Engineer: Our target is a Lactuca protein with a bifunctional inhibitor/plant lipid transfer protein/seed storage helical domain: MNVPYVYGIAMILFGTLLLVKTQGGITSLYCDIEKLIPCLQYGDPAVRPPSRDSECCINIREQEPCLCMFWRDPEFQEEFDTPGALRVARFCRITLPNAAICG

The starting antibody Fv is: VH: EVQLQQSGPELVKPGASVKISCKASGYLGYFDSFNWVKQSHGKNLEWIGLIQLSKLTTRYNQKFKGKATLTVDKSSRTAYMELLSLTSEDSAVYYCARRFFSNLFKDVWGAGTTVTVSS VL: DIQMTQTTSSLSASLGDRVTISCRASQDISDQLHWYQQKPDGTVNLLIFYTSFLESGVPSRFSGSGSGTDYSLTISNLEQEDIATYFCQQGKTLQYTFGGGTKLEIK

Computed backbone of the complex, before any changes:
Amino acid sequence: MNVPYVYGIAMILFGTLLLVKTQGGITSLYCDIEKLIPCLQYGDPAVRPPSRDSECCINIREQEPCLCMFWRDPEFQEEFDTPGALRVARFCRITLPNAAICG
Amino acid sequence: EVQLQQSGPELVKPGASVKISCKASGYLGYFDSFNWVKQSHGKNLEWIGLIQLSKLTTRYNQKFKGKATLTVDKSSRTAYMELLSLTSEDSAVYYCARRFFSNLFKDVWGAGTTVTVSS
Amino acid sequence: DIQMTQTTSSLSASLGDRVTISCRASQDISDQLHWYQQKPDGTVNLLIFYTSFLESGVPSRFSGSGSGTDYSLTISNLEQEDIATYFCQQGKTLQYTFGGGTKLEIK
Repeated sequence: MNVPYVYGIAMILFGTLLLVKTQGGITSLYCDIEKLIPCLQYGDPAVRPPSRDSECCINIREQEPCLCMFWRDPEFQEEFDTPGALRVARFCRITLPNAAICG
Repeated sequence: EVQLQQSGPELVKPGASVKISCKASGYLGYFDSFNWVKQSHGKNLEWIGLIQLSKLTTRYNQKFKGKATLTVDKSSRTAYMELLSLTSEDSAVYYCARRFFSNLFKDVWGAGTTVTVSS
Repeated sequence: DIQMTQTTSSLSASLGDRVTISCRASQDISDQLHWYQQKPDGTVNLLIFYTSFLESGVPSRFSGSGSGTDYSLTISNLEQEDIATYFCQQGKTLQYTFGGGTKLEIK
């Protein structure tokens, strides 16, 4: 669906943002846990840590406002307190969700 | 659009086991899970458990541990629930539901499978 | 386990009415409350997730509100297709639990 609002490359992106606005919230359309898939490899300690320019760090920084929404889902809550998650947070310089921040 | 096709009704004897299926069409996301829900007498909904598609991790409602076993066959895109040692209390409609975590929070429910346990 | 209570088990209203269905949790569920519609034929659809967000394709006459332990679903301008049983479900803990349902009938 296309809508007249403009973002950068342009008309293709507008329908998505307007749908978020008309559905009474923005979190569901901007928040995509599948963007975190490139980060899963860092759960293996043999894999070198992510660089700040890696797909993992770029994506998790984009998704950082959404991490509380992901954390609040009990299916994923434990994933944010793993050695891999802590490693990604350190090297990508993001704050992991926890009960004090999201609670 | 994802759709869930559940296997047909089952009429079984007490003490037997039954295995019912839930086949997904359409896109299957890495973080998707299959949930199972029991509905007794057209009323009460009880969550049975879930199986995560990618990790094959299962989580069970404590009430259903030992009663239900959840599996998935990724190649056929089919989730299964086996119910053991059936009694009349197991007669119900059983729903599978798939949660999506992509751009939108969504559940899609199957049409349900009626299990009737009769003497 | 978190108990979900829908004290009204059935409700009768006229076409065009505004109807409010209540749901109470035994403890704070931090807005992690979802509403499902079950049609008479057994079909189950998610209507509202996280208290107030409408699922795609759900008419705007449906709305949700609440916080803490007290939540509600409102249907404005009741239509014939709204004949259904409505269930709330808490998504705060993996022991997901449902309310007992509120059956909506239209005269």

How does it sit?

Analyst: Nothing here has been made or tested; structures and outcomes alike are predictions. Binder residues carry HC or LC for the heavy or light chain, each numbered sequentially.

HC Y30 and F31 cover a hydrophobic patch formed by target I33, I37, L40 and F76, with HC F101 alongside. Nearby, HC R99 forms salt bridges with target D73 and E75, and HC R59 with E78. LC L94 and Y96 rest against target P74.

Engineer: Is binding gained or reduced with HC S33N?

Analyst: Neither; predicted binding is about unchanged. Asparagine keeps serine's hydrogen bond to target E75, although HC Q52 loses its bond to that residue's backbone. Either small polar side chain seems to fit. The start remains the running best.

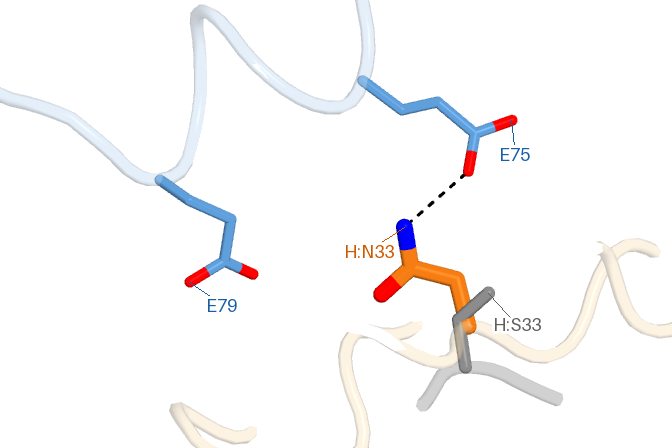
HC S33N near target E75 and E79, with the old side chain gray, the new one orange and target residues blue. Dashes in these pictures mark polar contacts in a single prediction; the description keeps to bonds found in a majority of the models.

Engineer: Should we consider HC F31L + LC Y96R a downgrade?

Analyst: No, essentially a lateral move in the predictions, so neither is kept. The smaller leucine loses target L40, while arginine trades packing against target P74 for a salt bridge to E75. The pose shifts, and a gain may be offsetting a loss.

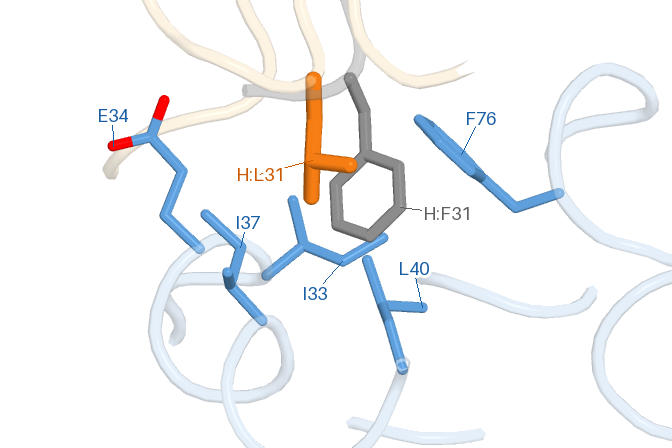
HC F31L with target I33, E34, I37, L40 and F76.

Engineer: Would swapping the running best for the LC Y96V mutant improve our hit?

Analyst: No, a predicted setback. Tyrosine lies against target P74, and with valine the complex cannot be placed reliably. A short, branched side chain may support this region poorly.

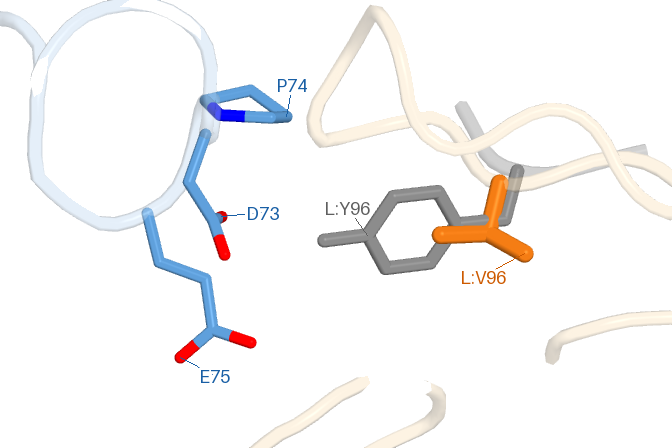
LC Y96V laid onto the earlier pose, with target D73, P74 and E75.

Engineer: Is LC S30G harmful or helpful to the complex?

Analyst: Helpful, as modelled, and it becomes the running best. Serine only grazes target R72, whereas glycine hydrogen-bonds to it through the backbone, perhaps because the loop bends more freely. Elsewhere, the HC F31 backbone gains a bond to target E34, and HC R99 loses its bridge to D73.

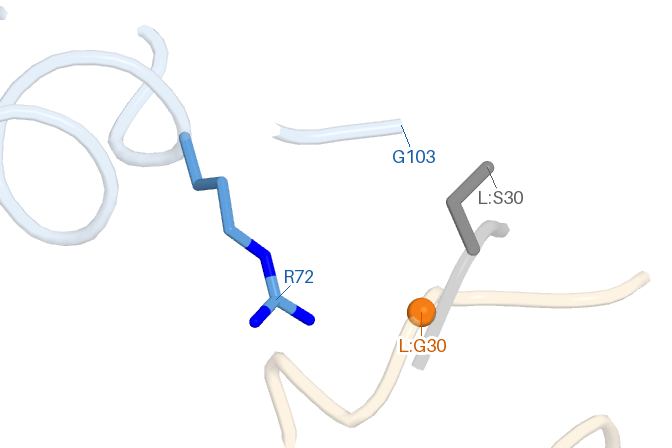
LC S30G with target R72 and G103.

Engineer: Is binding better after HC Y30N + HC S33K, or not?

Analyst: Not. It's predicted to be far worse. Asparagine gives up tyrosine's packing against target I37 and L40 and its backbone bond to E34. Lysine bonds to the backbone of target E75 in a shifted pose. Lost hydrophobic cover or crowding by lysine could be responsible.

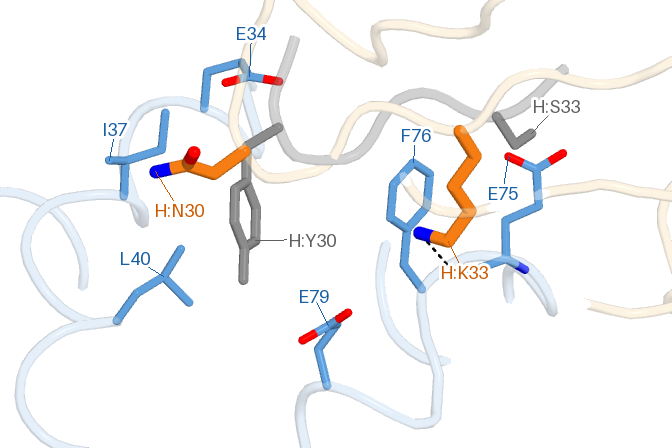
HC Y30N + HC S33K with target E34, I37, L40 and E75.

Engineer: Would HC Y27R + LC S52R tighten or loosen the grip?

Analyst: Loosen it greatly, by prediction, leaving no dependable pose. HC Y27 only brushes target E34 and LC S52 has no stable contact, so the contacts don't explain this.

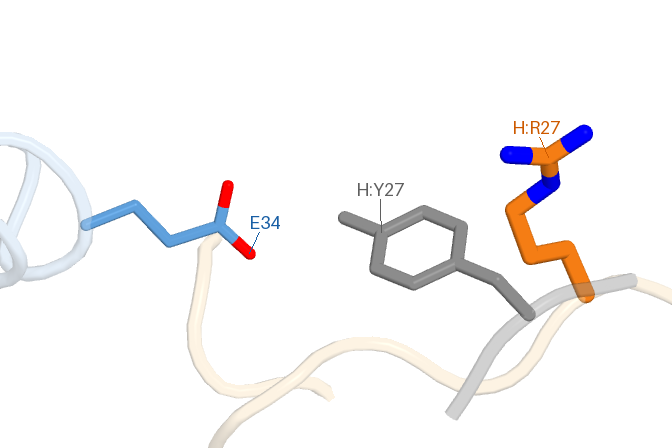
HC Y27R with target E34.

Engineer: Is binding gained or reduced with HC F31M?

Analyst: Reduced, in the model. Methionine still meets target I33 and F76 but loses I37 and L40 as the pose moves. The broad, rigid ring probably spans this helical patch better than a flexible chain.

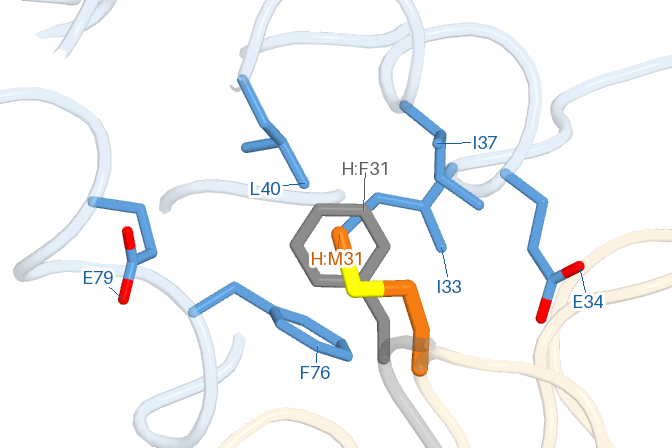
HC F31M with target I33, I37, L40 and F76.

Engineer: Does HC R59G + HC S102G count as a downgrade?

Analyst: Yes, a large predicted downgrade, with no trustworthy pose. HC R59 can no longer pair with target E78, while HC S102 has only glancing contact with C31 and D32 to lose. The missing charge or floppier loops could each matter.

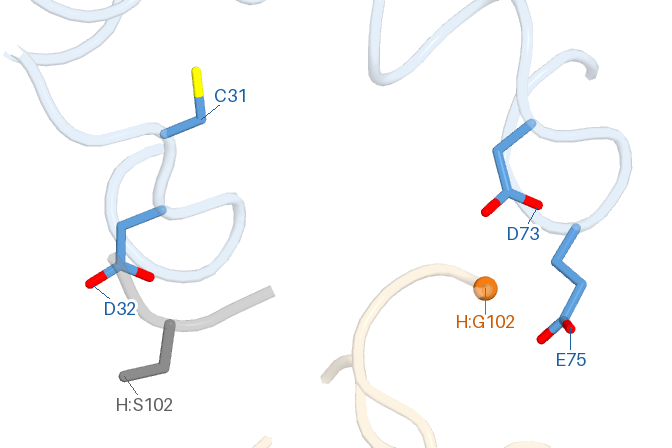
HC S102G laid onto the earlier pose, with target C31, D32, D73 and E75.

Engineer: Would switching to the HC K106M mutant improve our hit?

Analyst: No, a major computed setback, and its placement is uncertain. The lysine makes no lasting target contact, so any role is presumably indirect, perhaps in shaping CDR-H3.

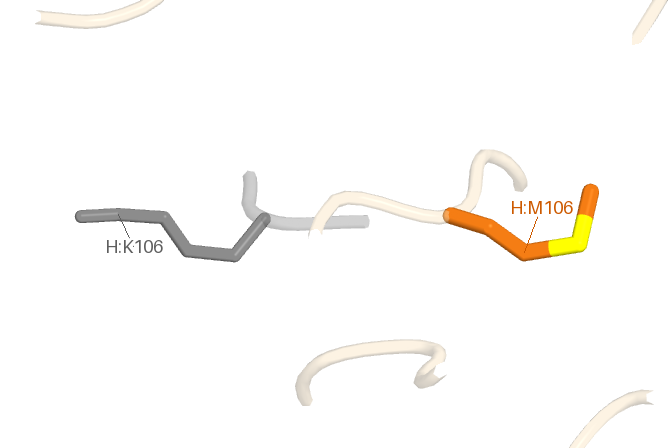
HC K106M laid onto the earlier pose, with no target residue close enough to draw.

Engineer: Is HC R99K + HC F101K harmful or helpful?

Analyst: Helpful, by prediction; both join LC S30G in the running best. HC F101 lies against target I33, M69, F70 and F76. In a shifted pose, lysine keeps F76 and bridges to D73 and E75, plausibly suiting a spot where hydrophobic surface meets acids. HC K99 gives up arginine's bridge to E75, so the charge pairing effectively moves along the loop.

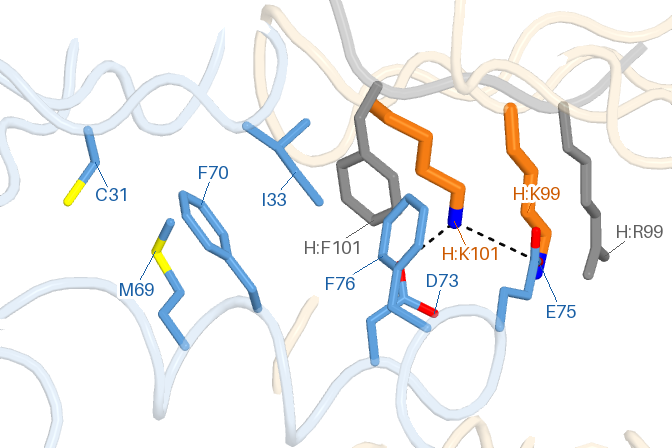
HC R99K + HC F101K with target I33, M69, D73, E75 and F76.

Engineer: Is binding better after HC Q52Y, or not?

Analyst: Not. It's expected to be worse. Both side chains hydrogen-bond to the backbone of target E75, and HC K99 even gains a bridge to that residue. The bulkier ring may force the accompanying pose shift, but the contacts give no clear cause.

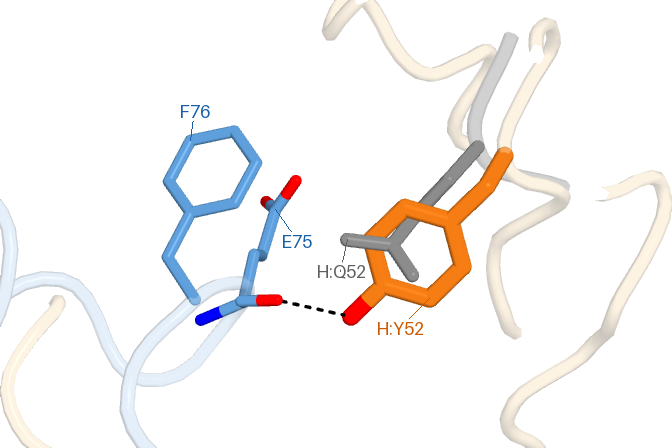
HC Q52Y with target E75 and F76.

Engineer: Would LC K92W tighten or loosen the grip?

Analyst: Loosen it sharply, as modelled. Either residue scarcely reaches target P74. The pose changes and hydrogen bonds around target E75 rearrange, with LC Y96 losing its bond. Removing positive charge near an acidic surface may hurt, though that is conjecture.

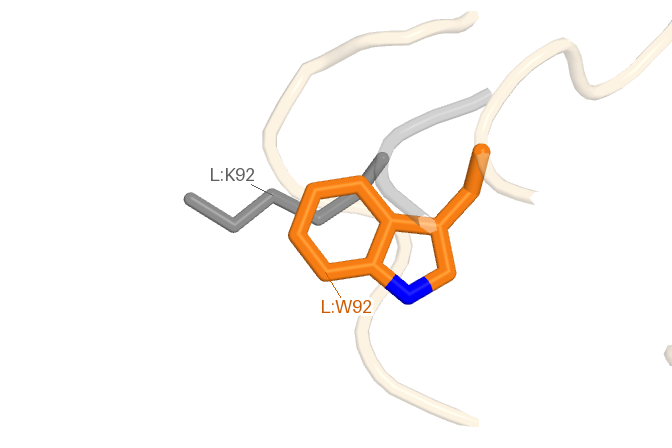
LC K92W, with no target residue close enough to draw.

Engineer: Is binding gained or reduced with HC K55R + HC K101S?

Analyst: Neither; computed binding is about the same, and the running best stays. Arginine preserves the bridge to target E79. Serine drops the bridges to target D73 and E75 but hydrogen-bonds to E34, while HC K99 takes over both acids, possibly compensating.

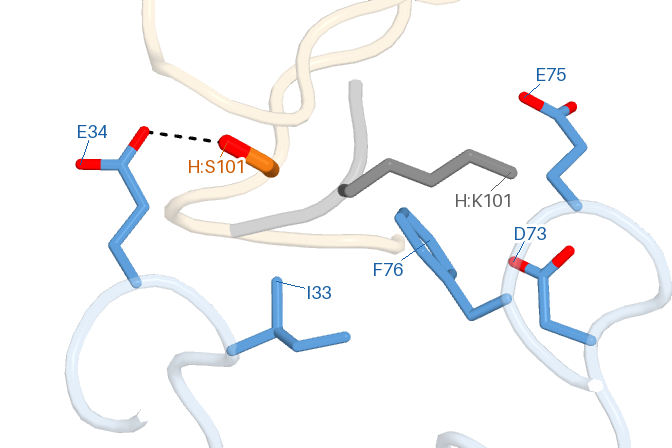
HC K101S with target E34, D73, E75 and F76.

Engineer: Should we consider HC K101Q a downgrade?

Analyst: Yes, a predicted downgrade. Glutamine stays against target F76 but loses both salt bridges. HC K99 again picks up the acids, so that handover alone seems insufficient. The previous mutant may also depend on its bond to target E34 or on HC R55.

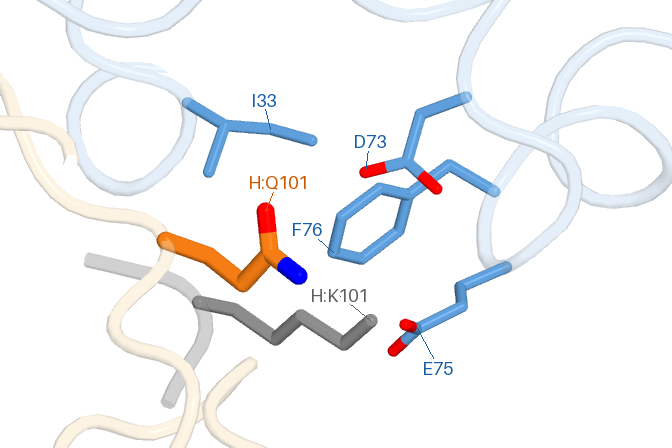
HC K101Q with target I33, D73, E75 and F76.

Engineer: Would moving to HC F31N + HC L104F improve our hit?

Analyst: No, a severe predicted setback, without a reliable pose. Polar asparagine is a poor match for the hydrophobic patch under HC F31, and phenylalanine may crowd target M69 where leucine rests. Their effects can't be separated.

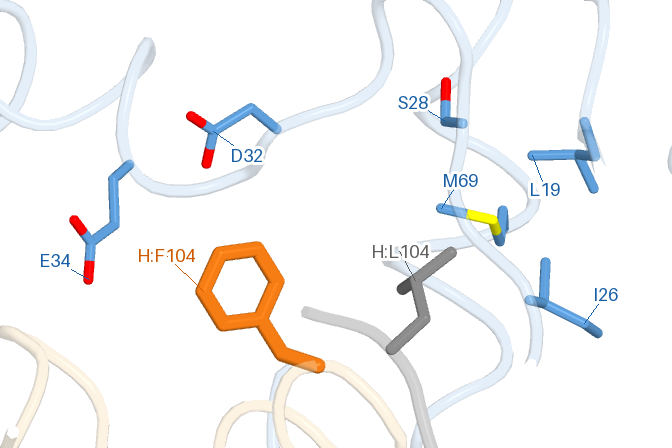
HC L104F laid onto the earlier pose, with target L19, I26, S28 and M69.

Engineer: Is HC S102K + LC Y96H harmful or helpful?

Analyst: Helpful, in the predictions, and both are kept. Lysine exchanges serine's contact with target E34 for a salt bridge to D32 as the pose shifts. Histidine relinquishes tyrosine's contacts with target P74 and E75. The new bridge is a plausible cause, but neither substitution appears alone.

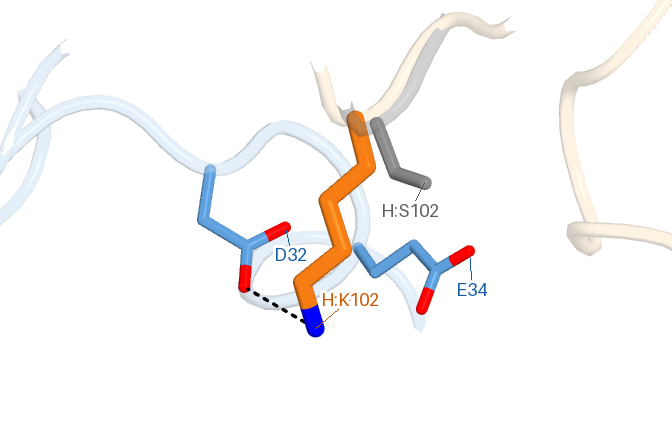
HC S102K with target D32 and E34.

Engineer: Which design is best overall?

Analyst: The one carrying HC R99K + HC F101K + HC S102K + LC S30G + LC Y96H: VH: EVQLQQSGPELVKPGASVKISCKASGYLGYFDSFNWVKQSHGKNLEWIGLIQLSKLTTRYNQKFKGKATLTVDKSSRTAYMELLSLTSEDSAVYYCARKFKKNLFKDVWGAGTTVTVSS VL: DIQMTQTTSSLSASLGDRVTISCRASQDIGDQLHWYQQKPDGTVNLLIFYTSFLESGVPSRFSGSGSGTDYSLTISNLEQEDIATYFCQQGKTLQHTFGGGTKLEIK

It is predicted to bind far better than the start, with a confidently modelled interface.

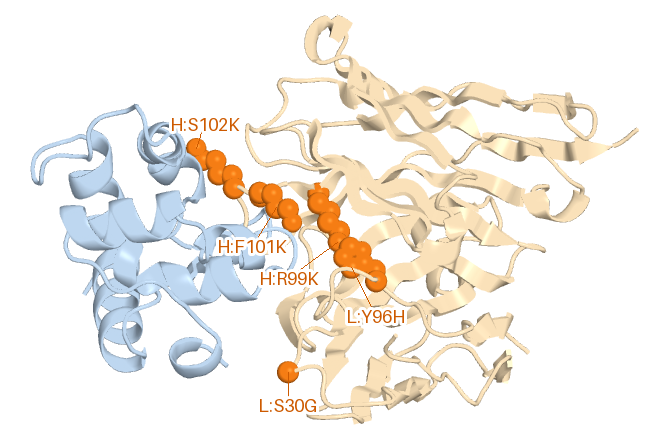
The whole final complex, target pale blue and binder pale orange, with side chains that differ from the start as orange spheres.

Engineer: What does this target want from a binder?

Analyst: The predictions favor aromatic cover at HC 31, and probably HC 30, over the patch around target I37 and L40. They favor positive side chains facing particular target acids: HC K101 at D73 and E75, HC K102 at D32, HC R59 at E78, and lysine or arginine at HC 55 for E79. A small polar residue at HC 33 and glutamine at HC 52 suit target E75, while glycine at LC 30 offers its backbone to target R72.

They disfavor stripping the hydrophobic cover, tyrosine at HC 52, valine at LC 96, and hydrophobic replacements for HC K106 or LC K92, although those lysines hardly meet the target. Added positive charge appears useful only where it has an acidic partner and room to reach it.